The target is a YARHG domain-containing protein from Hyphomicrobiales.

Target sequence: MTVFRILSASIAAAVTATSLLAAPAALAQDYWSQSCGDLWYRRNAIYAANGYCFKTERALRVFGNNGCRFYVEADVPMSRAERAEIDIIRSVEARKGC

Starting minibinder: SMEEAEGLMEPLAKAFQGVVADPSSDDALKAFNKAFVDASTGVSQLNSKLRRELKRAGGKDPRVKEQLAVIKEMKAAQGAMLQTTLAII

The predicted pose of the binder on its target:
């Protein structure tokens, strides 16, 4: 398939530069195959890593609030990459009916 | 169908090229995110269908095995594009 071969060639060139650092993570990016619980965890782990102070019992039980700094979700500092991943996960959660 | 999955991969590749061309563009990133969700969902759903079909055939259907190998390549391509996108933006 011409399109598939072009995709493979383009990705090989770009991925060669970065794949040494994140090859295992590429396999973990199949969000659709993950459970609602796993998606919830991955999304909130990003918030936890950036100092969000959780309010729900579920999140408190899983992550805790030790050393948290931000009580308003919108105030949590995040990189563009972190925000993009959260947006993707939320989109997949919505499609799965989570 | 394989044709539907291939149809989802083409917009993803084009959106990825847009992000590579301008990693700071919010519009390019939004286009990539939508195309990625569409393609990854569609390819994963096809993968599930084909795996059920192979199981019903007793694990011995060379055409379905070949199609699953193509699906594996598509998933790898999707993952690599996402990983690169997250690294350059």
């Amino acid at each position: 398939m011409t399109v598939f071969r072009i995709l493979s060639a383009s990705i090989a060139a770009a991925v060669t530069a970065t794949s040494l650092l994140a090859a295992p993570a590429a396999l973990a990016q199949d969000y659709w195959s993950q459970s609602c619980g796993d998606l919830w965890y991955r999304r909130n782990a990003i918030y936890a890593a950036n100092g969000y102070c959780f309010k729900t019992e579920r999140a408190l039980r899983v992550f805790g609030n030790n050393g948290c700094r931000f009580y308003v979700e919108a105030d949590v500092p995040m990189s563009r990459a972190e925000r993009a991943e959260i947006d993707i996960i939320r989109s997949v959660e919505a499609r799965k009916g989570c | 169908s394989m044709e539907e999955a291939e149809g989802l991969m083409e917009p993803l590749a084009k959106a990825f090229q847009g992000v590579v061309a301008d990693p700071s563009s919010d519009d390019a990133l939004k286009a990539f995110n939508k195309a990625f969700v569409d393609a990854s969902t569609g390819v994963s759903q096809l993968n599930s269908k084909l795996r059920r079909e192979l199981k019903r055939a007793g694990g011995k259907d060379p055409r379905v095995k070949e199609q699953l190998a193509v699906i594996k390549e598509m998933k790898a391509a999707q993952g690599a594009m996402l990983q690169t996108t997250l690294a350059i933006i």

All structures and binding effects here are computed estimates, untested by experiment.

Round 1. Would you expect T41I to loosen the binder's hold? T41, in its second helix, rests against target W32.

Prediction: No, it tightens it. I41 keeps W32 and also reaches target R95, although binder V37 loses touch with target V92 and R95. Isoleucine probably suits the tryptophan ring and arginine's hydrocarbon stem better than polar threonine. This becomes the working design.

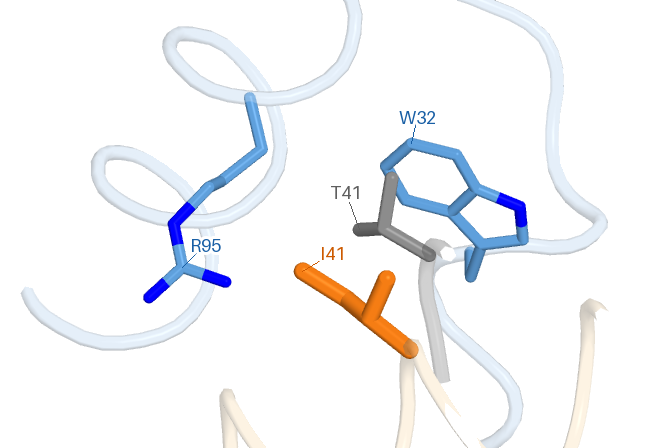
T41I beside target W32 and R95, with the old side chain gray, the new one orange and target residues blue. Dashes in these pictures mark polar contacts in a single prediction; the text counts only contacts that most of the models share.

Round 2. With V20R/S40Q/Q67E, would predicted binding stay the same? Binder S40, in helix 2, grazes target D30, while V20 (helix 1) and Q67 (helix 3) make no lasting contact.

Prediction: No, it would increase. Q40 lies against target D30 and W32 and hydrogen-bonds to the backbone of Y31 and W32, and binder V37 regains target V92. R20 and E67 stay clear. Glutamine's longer reach is a plausible cause, though it is not tested alone. All three changes join the working design.

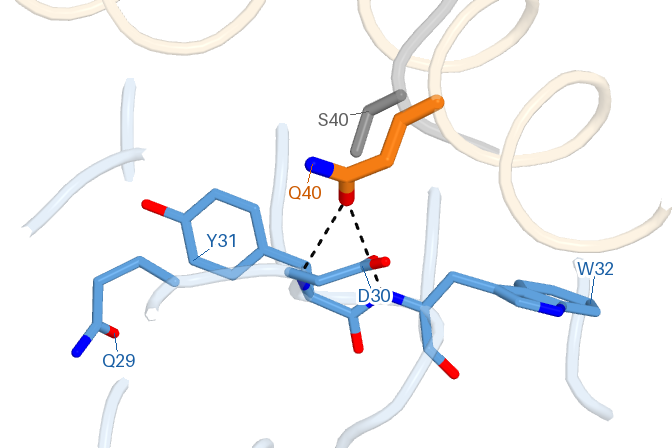
S40Q beside target Q29, D30, Y31 and W32.

Round 3. Does V37F/I41M/Q83W make a better predicted binder? Binder V37 sits against target I88, S91 and V92, I41 against W32 and R95, and Q83 (helix 3) just brushes A22.

Prediction: No, a far worse one, and it is dropped. No reliable bound arrangement emerges. Phenylalanine may be too bulky for valine's place against the target helix, but the other changes could also be responsible.

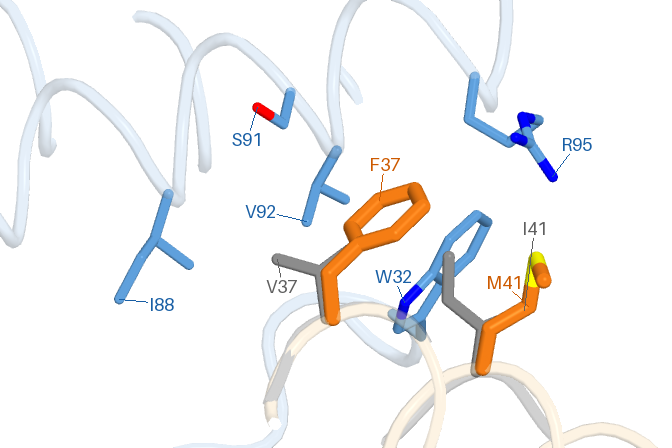
V37F and I41M with target W32, I88, S91, V92 and R95.

Round 4. After S24E/E73Y/A77I, does predicted binding go down? Binder S24, in a loop, skims target R80. In helix 3, A77 skims target V15 and E73 has no regular partner.

Prediction: No, it stays about level. E24 makes a backbone hydrogen bond with target R80, Y73 meets L7, and I77 meets I11 and V15. Contact with this greasy stretch near the target's N-terminus apparently adds little, and the working design stands.

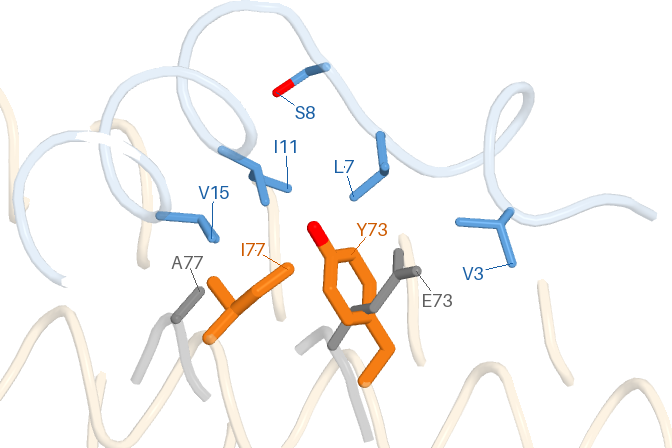
A77I and E73Y with target V3, L7, S8, I11 and V15.

Round 5. Should F16Q/E66A/Q83Y bind worse than the working design? Binder F16 (helix 1) leans on target T18, Q83 brushes A22, and E66 (helix 3) has no lasting contact.

Prediction: No, about the same. The binder shifts, and none of the new residues settles on the target, suggesting that the T18 contact is dispensable. The changes are not kept.

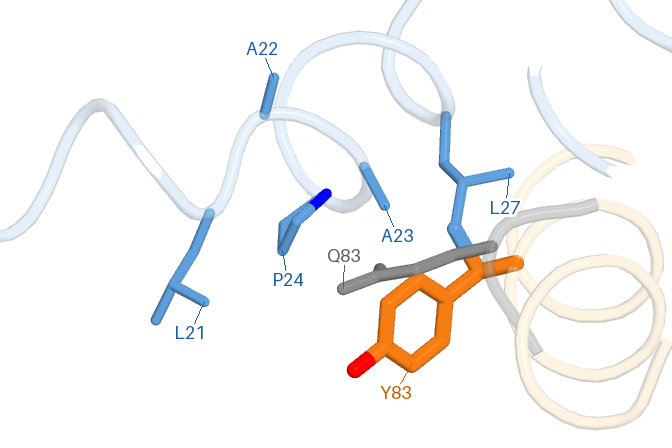
Q83Y with target L21, A22, A23, P24 and L27.

Round 6. Would you expect M9F/I41F/S44H to loosen the hold? Binder M9 (helix 1) grazes target I11, I41 touches W32 and R95, and S44 (helix 2) also touches W32.

Prediction: Yes, it loosens, so the working design stays. F9 meets target L7 and I11, and F41 and H44 keep the old partners, but binder Q40 loses its hydrogen bond to the W32 backbone. The larger rings may crowd that spot.

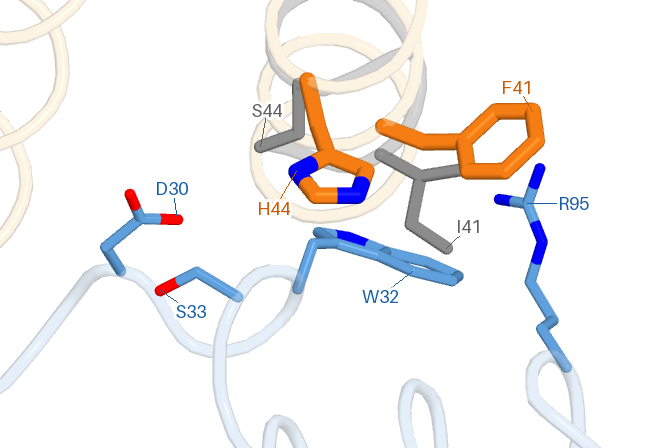
I41F and S44H with target D30, W32, S33 and R95.

Round 7. With S24R/F36L/Q40A, would predicted binding stay the same? Binder S24 skims target R80, F36 (helix 2) presses on Y31 and I88, and Q40 bonds to the Y31 and W32 backbone.

Prediction: No, it would fall sharply, and the variant is discarded. The binder shifts, and R24, L36 and A40 only graze target R80, I88 and W32, respectively. Losing both the aromatic packing and the hydrogen bonds probably explains the drop.

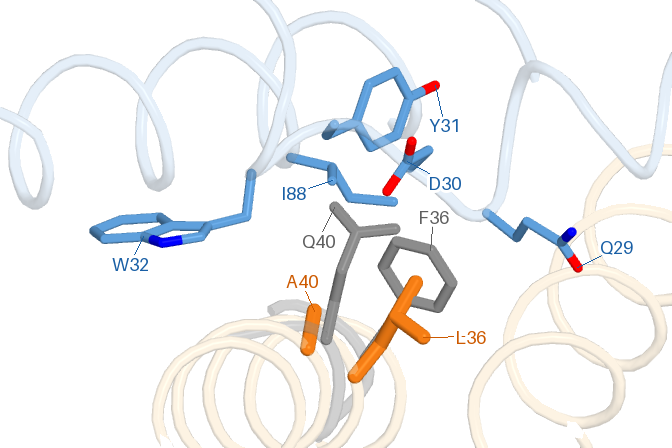
Q40A and F36L with target Q29, D30, Y31, W32 and I88.

Round 8. Does L82E make a better predicted binder? Binder L82, in helix 3, now rests on target Y31.

Prediction: No, a worse one, so leucine stays. E82 keeps the contact and even hydrogen-bonds to Y31. That bond probably cannot repay the cost of pulling a charged group partly out of water.

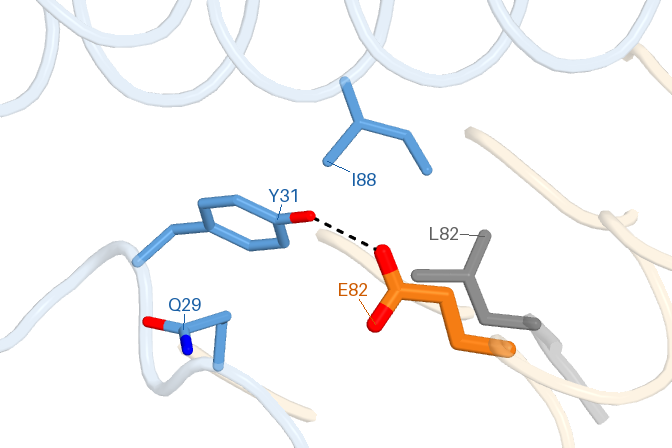
L82E with target Q29, Y31 and I88.

Round 9. After M9I/Q40F/G79I, does predicted binding go down? Binder M9 grazes target I11, Q40 bonds to the Y31 and W32 backbone, and G79 (helix 3) brushes A26.

Prediction: Yes, steeply, with no dependable placement on the target. Phenylalanine cannot replace Q40's side-chain hydrogen bonds, a likely contributor, though the changes cannot be separated. None is kept.

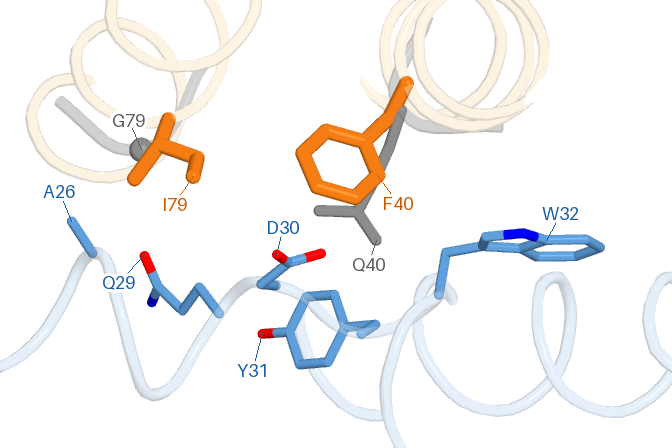
Q40F and G79I with target A26, Q29, D30, Y31 and W32.

Round 10. Should G79F bind worse than the working design? Binder G79, having no side chain, makes only glancing contact with target A26.

Prediction: No, about the same. The binder repositions and F79 lies against target Q29, so bulk alone seems tolerable here. The working design keeps glycine.

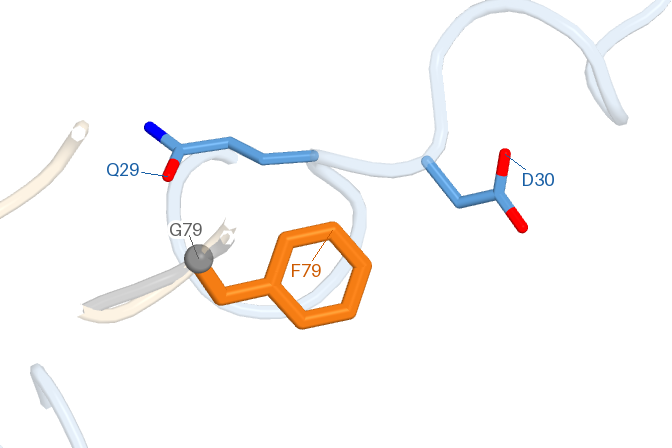
G79F with target Q29 and D30, the old binder overlaid on the new pose.

Round 11. Would you expect I41M/L82M/L86A to loosen the hold? Binder I41 touches target W32 and R95, L82 touches Y31, and L86 (helix 3) covers A81.

Prediction: Yes, greatly, and the variant is set aside. M41 keeps only target W32, M82 trades Y31 for I88, and A86 hardly reaches A81. Thinner packing at several places probably adds up.

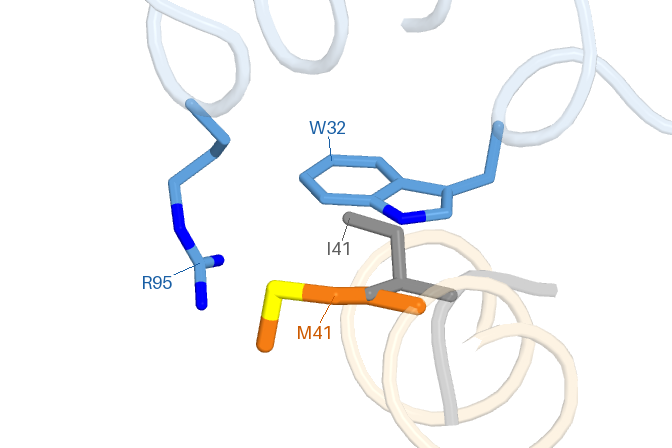
I41M with target W32 and R95.

Round 12. If Q45F were the only difference, would predicted binding stay the same? Binder Q45, in helix 2, lightly touches target W32.

Prediction: Yes, roughly. F45 settles against W32, but an extra ring may add little where binder Q40, I41 and S44 already make contact. Glutamine stays.

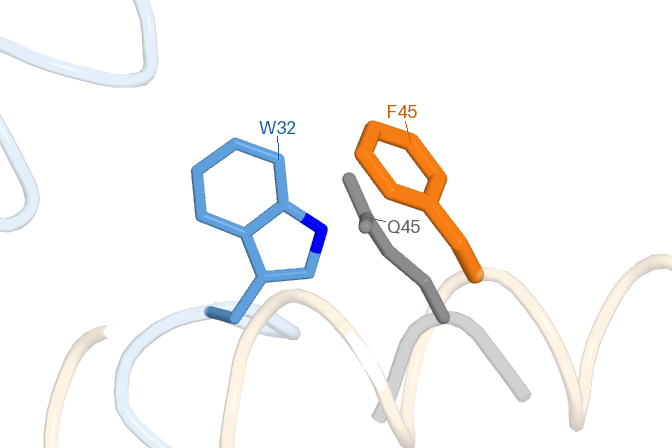
Q45F with target W32.

Round 13. Does V37A/S44T/A80L make a better predicted binder? Binder V37 contacts target I88, S91 and V92, S44 contacts W32, and A80 (helix 3) skims A26.

Prediction: No, a much worse one, with no trustworthy complex, and it is dropped. Alanine may leave a gap against the target helix. Together with round 3, this hints that valine's size matters, though neither round isolates it.

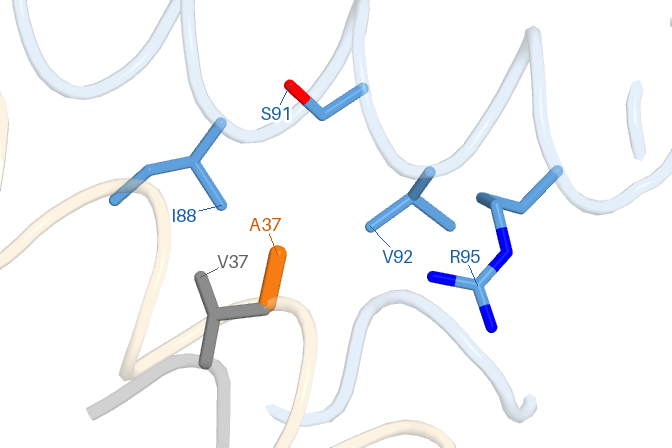
V37A with target I88, S91, V92 and R95.

Round 14. After M2I, does predicted binding go down? Binder M2, at the start of helix 1, has no consistent target contact.

Prediction: No, it stays about level. I2 finds no partner either, which probably explains the indifference. The working design is unchanged.

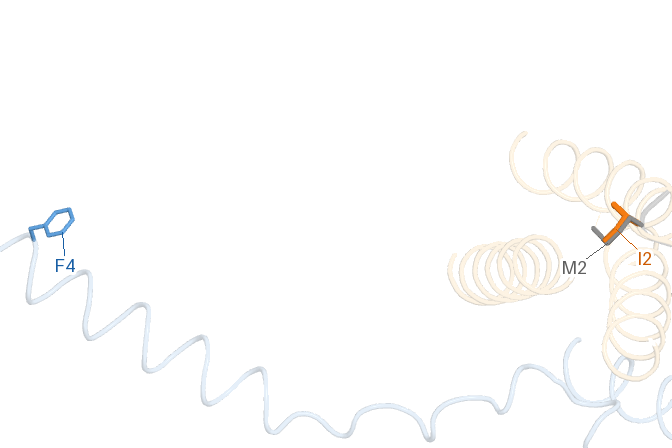
M2I with target F4.

Round 15. Should Q40N bind worse than the working design? Binder Q40 lies against target D30 and W32 and bonds to the Y31 and W32 backbone.

Prediction: No, about the same. N40 preserves those backbone bonds and adds one to target D30. The amide group seems to matter more than its exact reach. Q40 is retained.

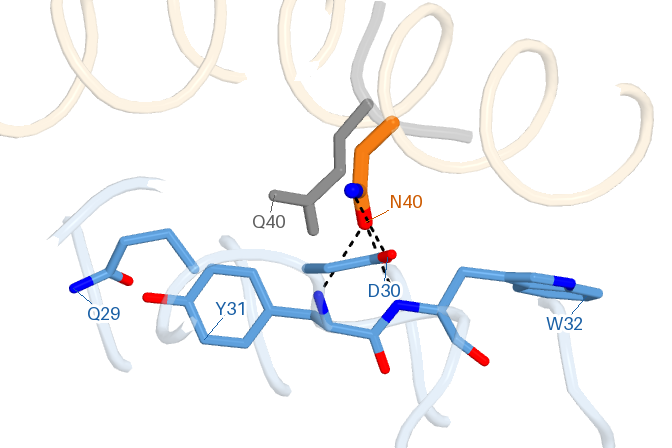
Q40N with target Q29, D30, Y31 and W32.

Round 16. Would you expect E3Q/F36N/K75R to loosen the hold? Binder E3 (helix 1) has no regular partner, F36 presses on target Y31 and I88, and K75 (helix 3) forms a salt bridge with D30.

Prediction: Yes, it loosens, and nothing is kept. Q3 stays clear and R75 preserves the bridge, but N36 loses target Y31 and scarcely reaches I88. As in round 7, the missing ring is a likely cause.

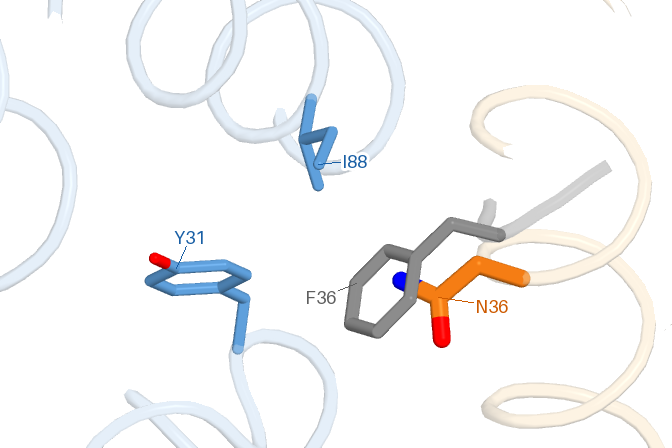
F36N with target Y31 and I88.

Round 17. With A13E/S24E/N33I, would predicted binding stay the same? Binder A13 (helix 1) makes no lasting contact, S24 skims target R80, and N33 (helix 2) rests on I88.

Prediction: No, it would increase, giving a new working design. The binder shifts and I33 covers target A84 as well as I88, while E13 stays clear and E24 only skims R80. Matching a nonpolar patch with a nonpolar side chain is a plausible reason, though N33I is not tested alone.

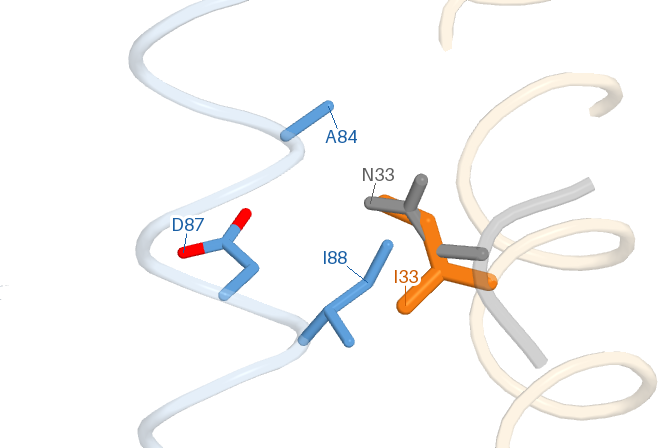
N33I with target A84, D87 and I88.

Round 18. Does I89V make a better predicted binder? I89, the binder's last residue, nestles against target R80 and A81 and makes a backbone hydrogen bond with R80.

Prediction: No, it is about the same. V89 keeps the packing but loses the bond, while binder I33 picks up target D87, perhaps compensating. Isoleucine stays.

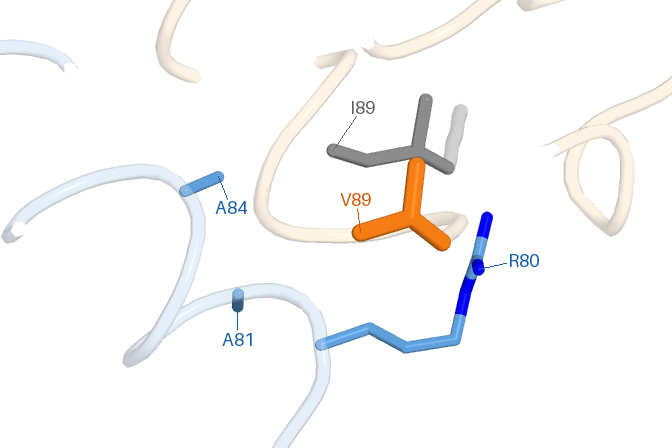
I89V with target R80, A81 and A84.

The best design is the one from round 17, carrying A13E/V20R/S24E/N33I/S40Q/T41I/Q67E. It is predicted to bind far better than the start, with a confidently modelled interface.

Final sequence: SMEEAEGLMEPLEKAFQGVRADPESDDALKAFIKAFVDAQIGVSQLNSKLRRELKRAGGKDPRVKEELAVIKEMKAAQGAMLQTTLAII

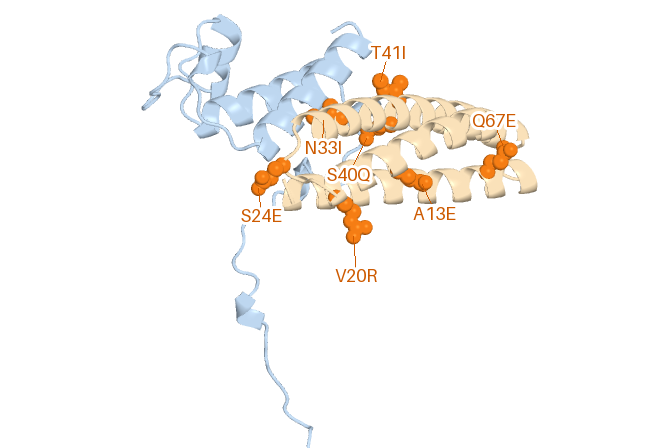
The final complex, with the target pale blue, the binder pale orange and the changed side chains as orange spheres.

For this target, the predictions favor a nonpolar face on binder helix 2: isoleucine at 33 over target A84 and I88, phenylalanine at 36 against Y31 and I88, valine at 37 against I88, S91 and V92, and isoleucine at 41 against W32 and R95. Beside these, they favor glutamine or asparagine at binder position 40 to hydrogen-bond with the target's Y31 and W32 backbone. Binder L29, L86 and I89 add packing around target A81 and A84. Salt bridges link binder D26, D38 and K75 to target R80, R95 and D30, respectively, though no change tests their removal.

The predictions argue against glutamate at binder position 82. More tentatively, since those changes come in groups, they argue against losing the ring at 36 or the amide at 40, resizing 37, crowding 41 and 44, or trimming 86. Extra contact at 45 or 79, or with the target's N-terminal stretch, brings no clear predicted gain.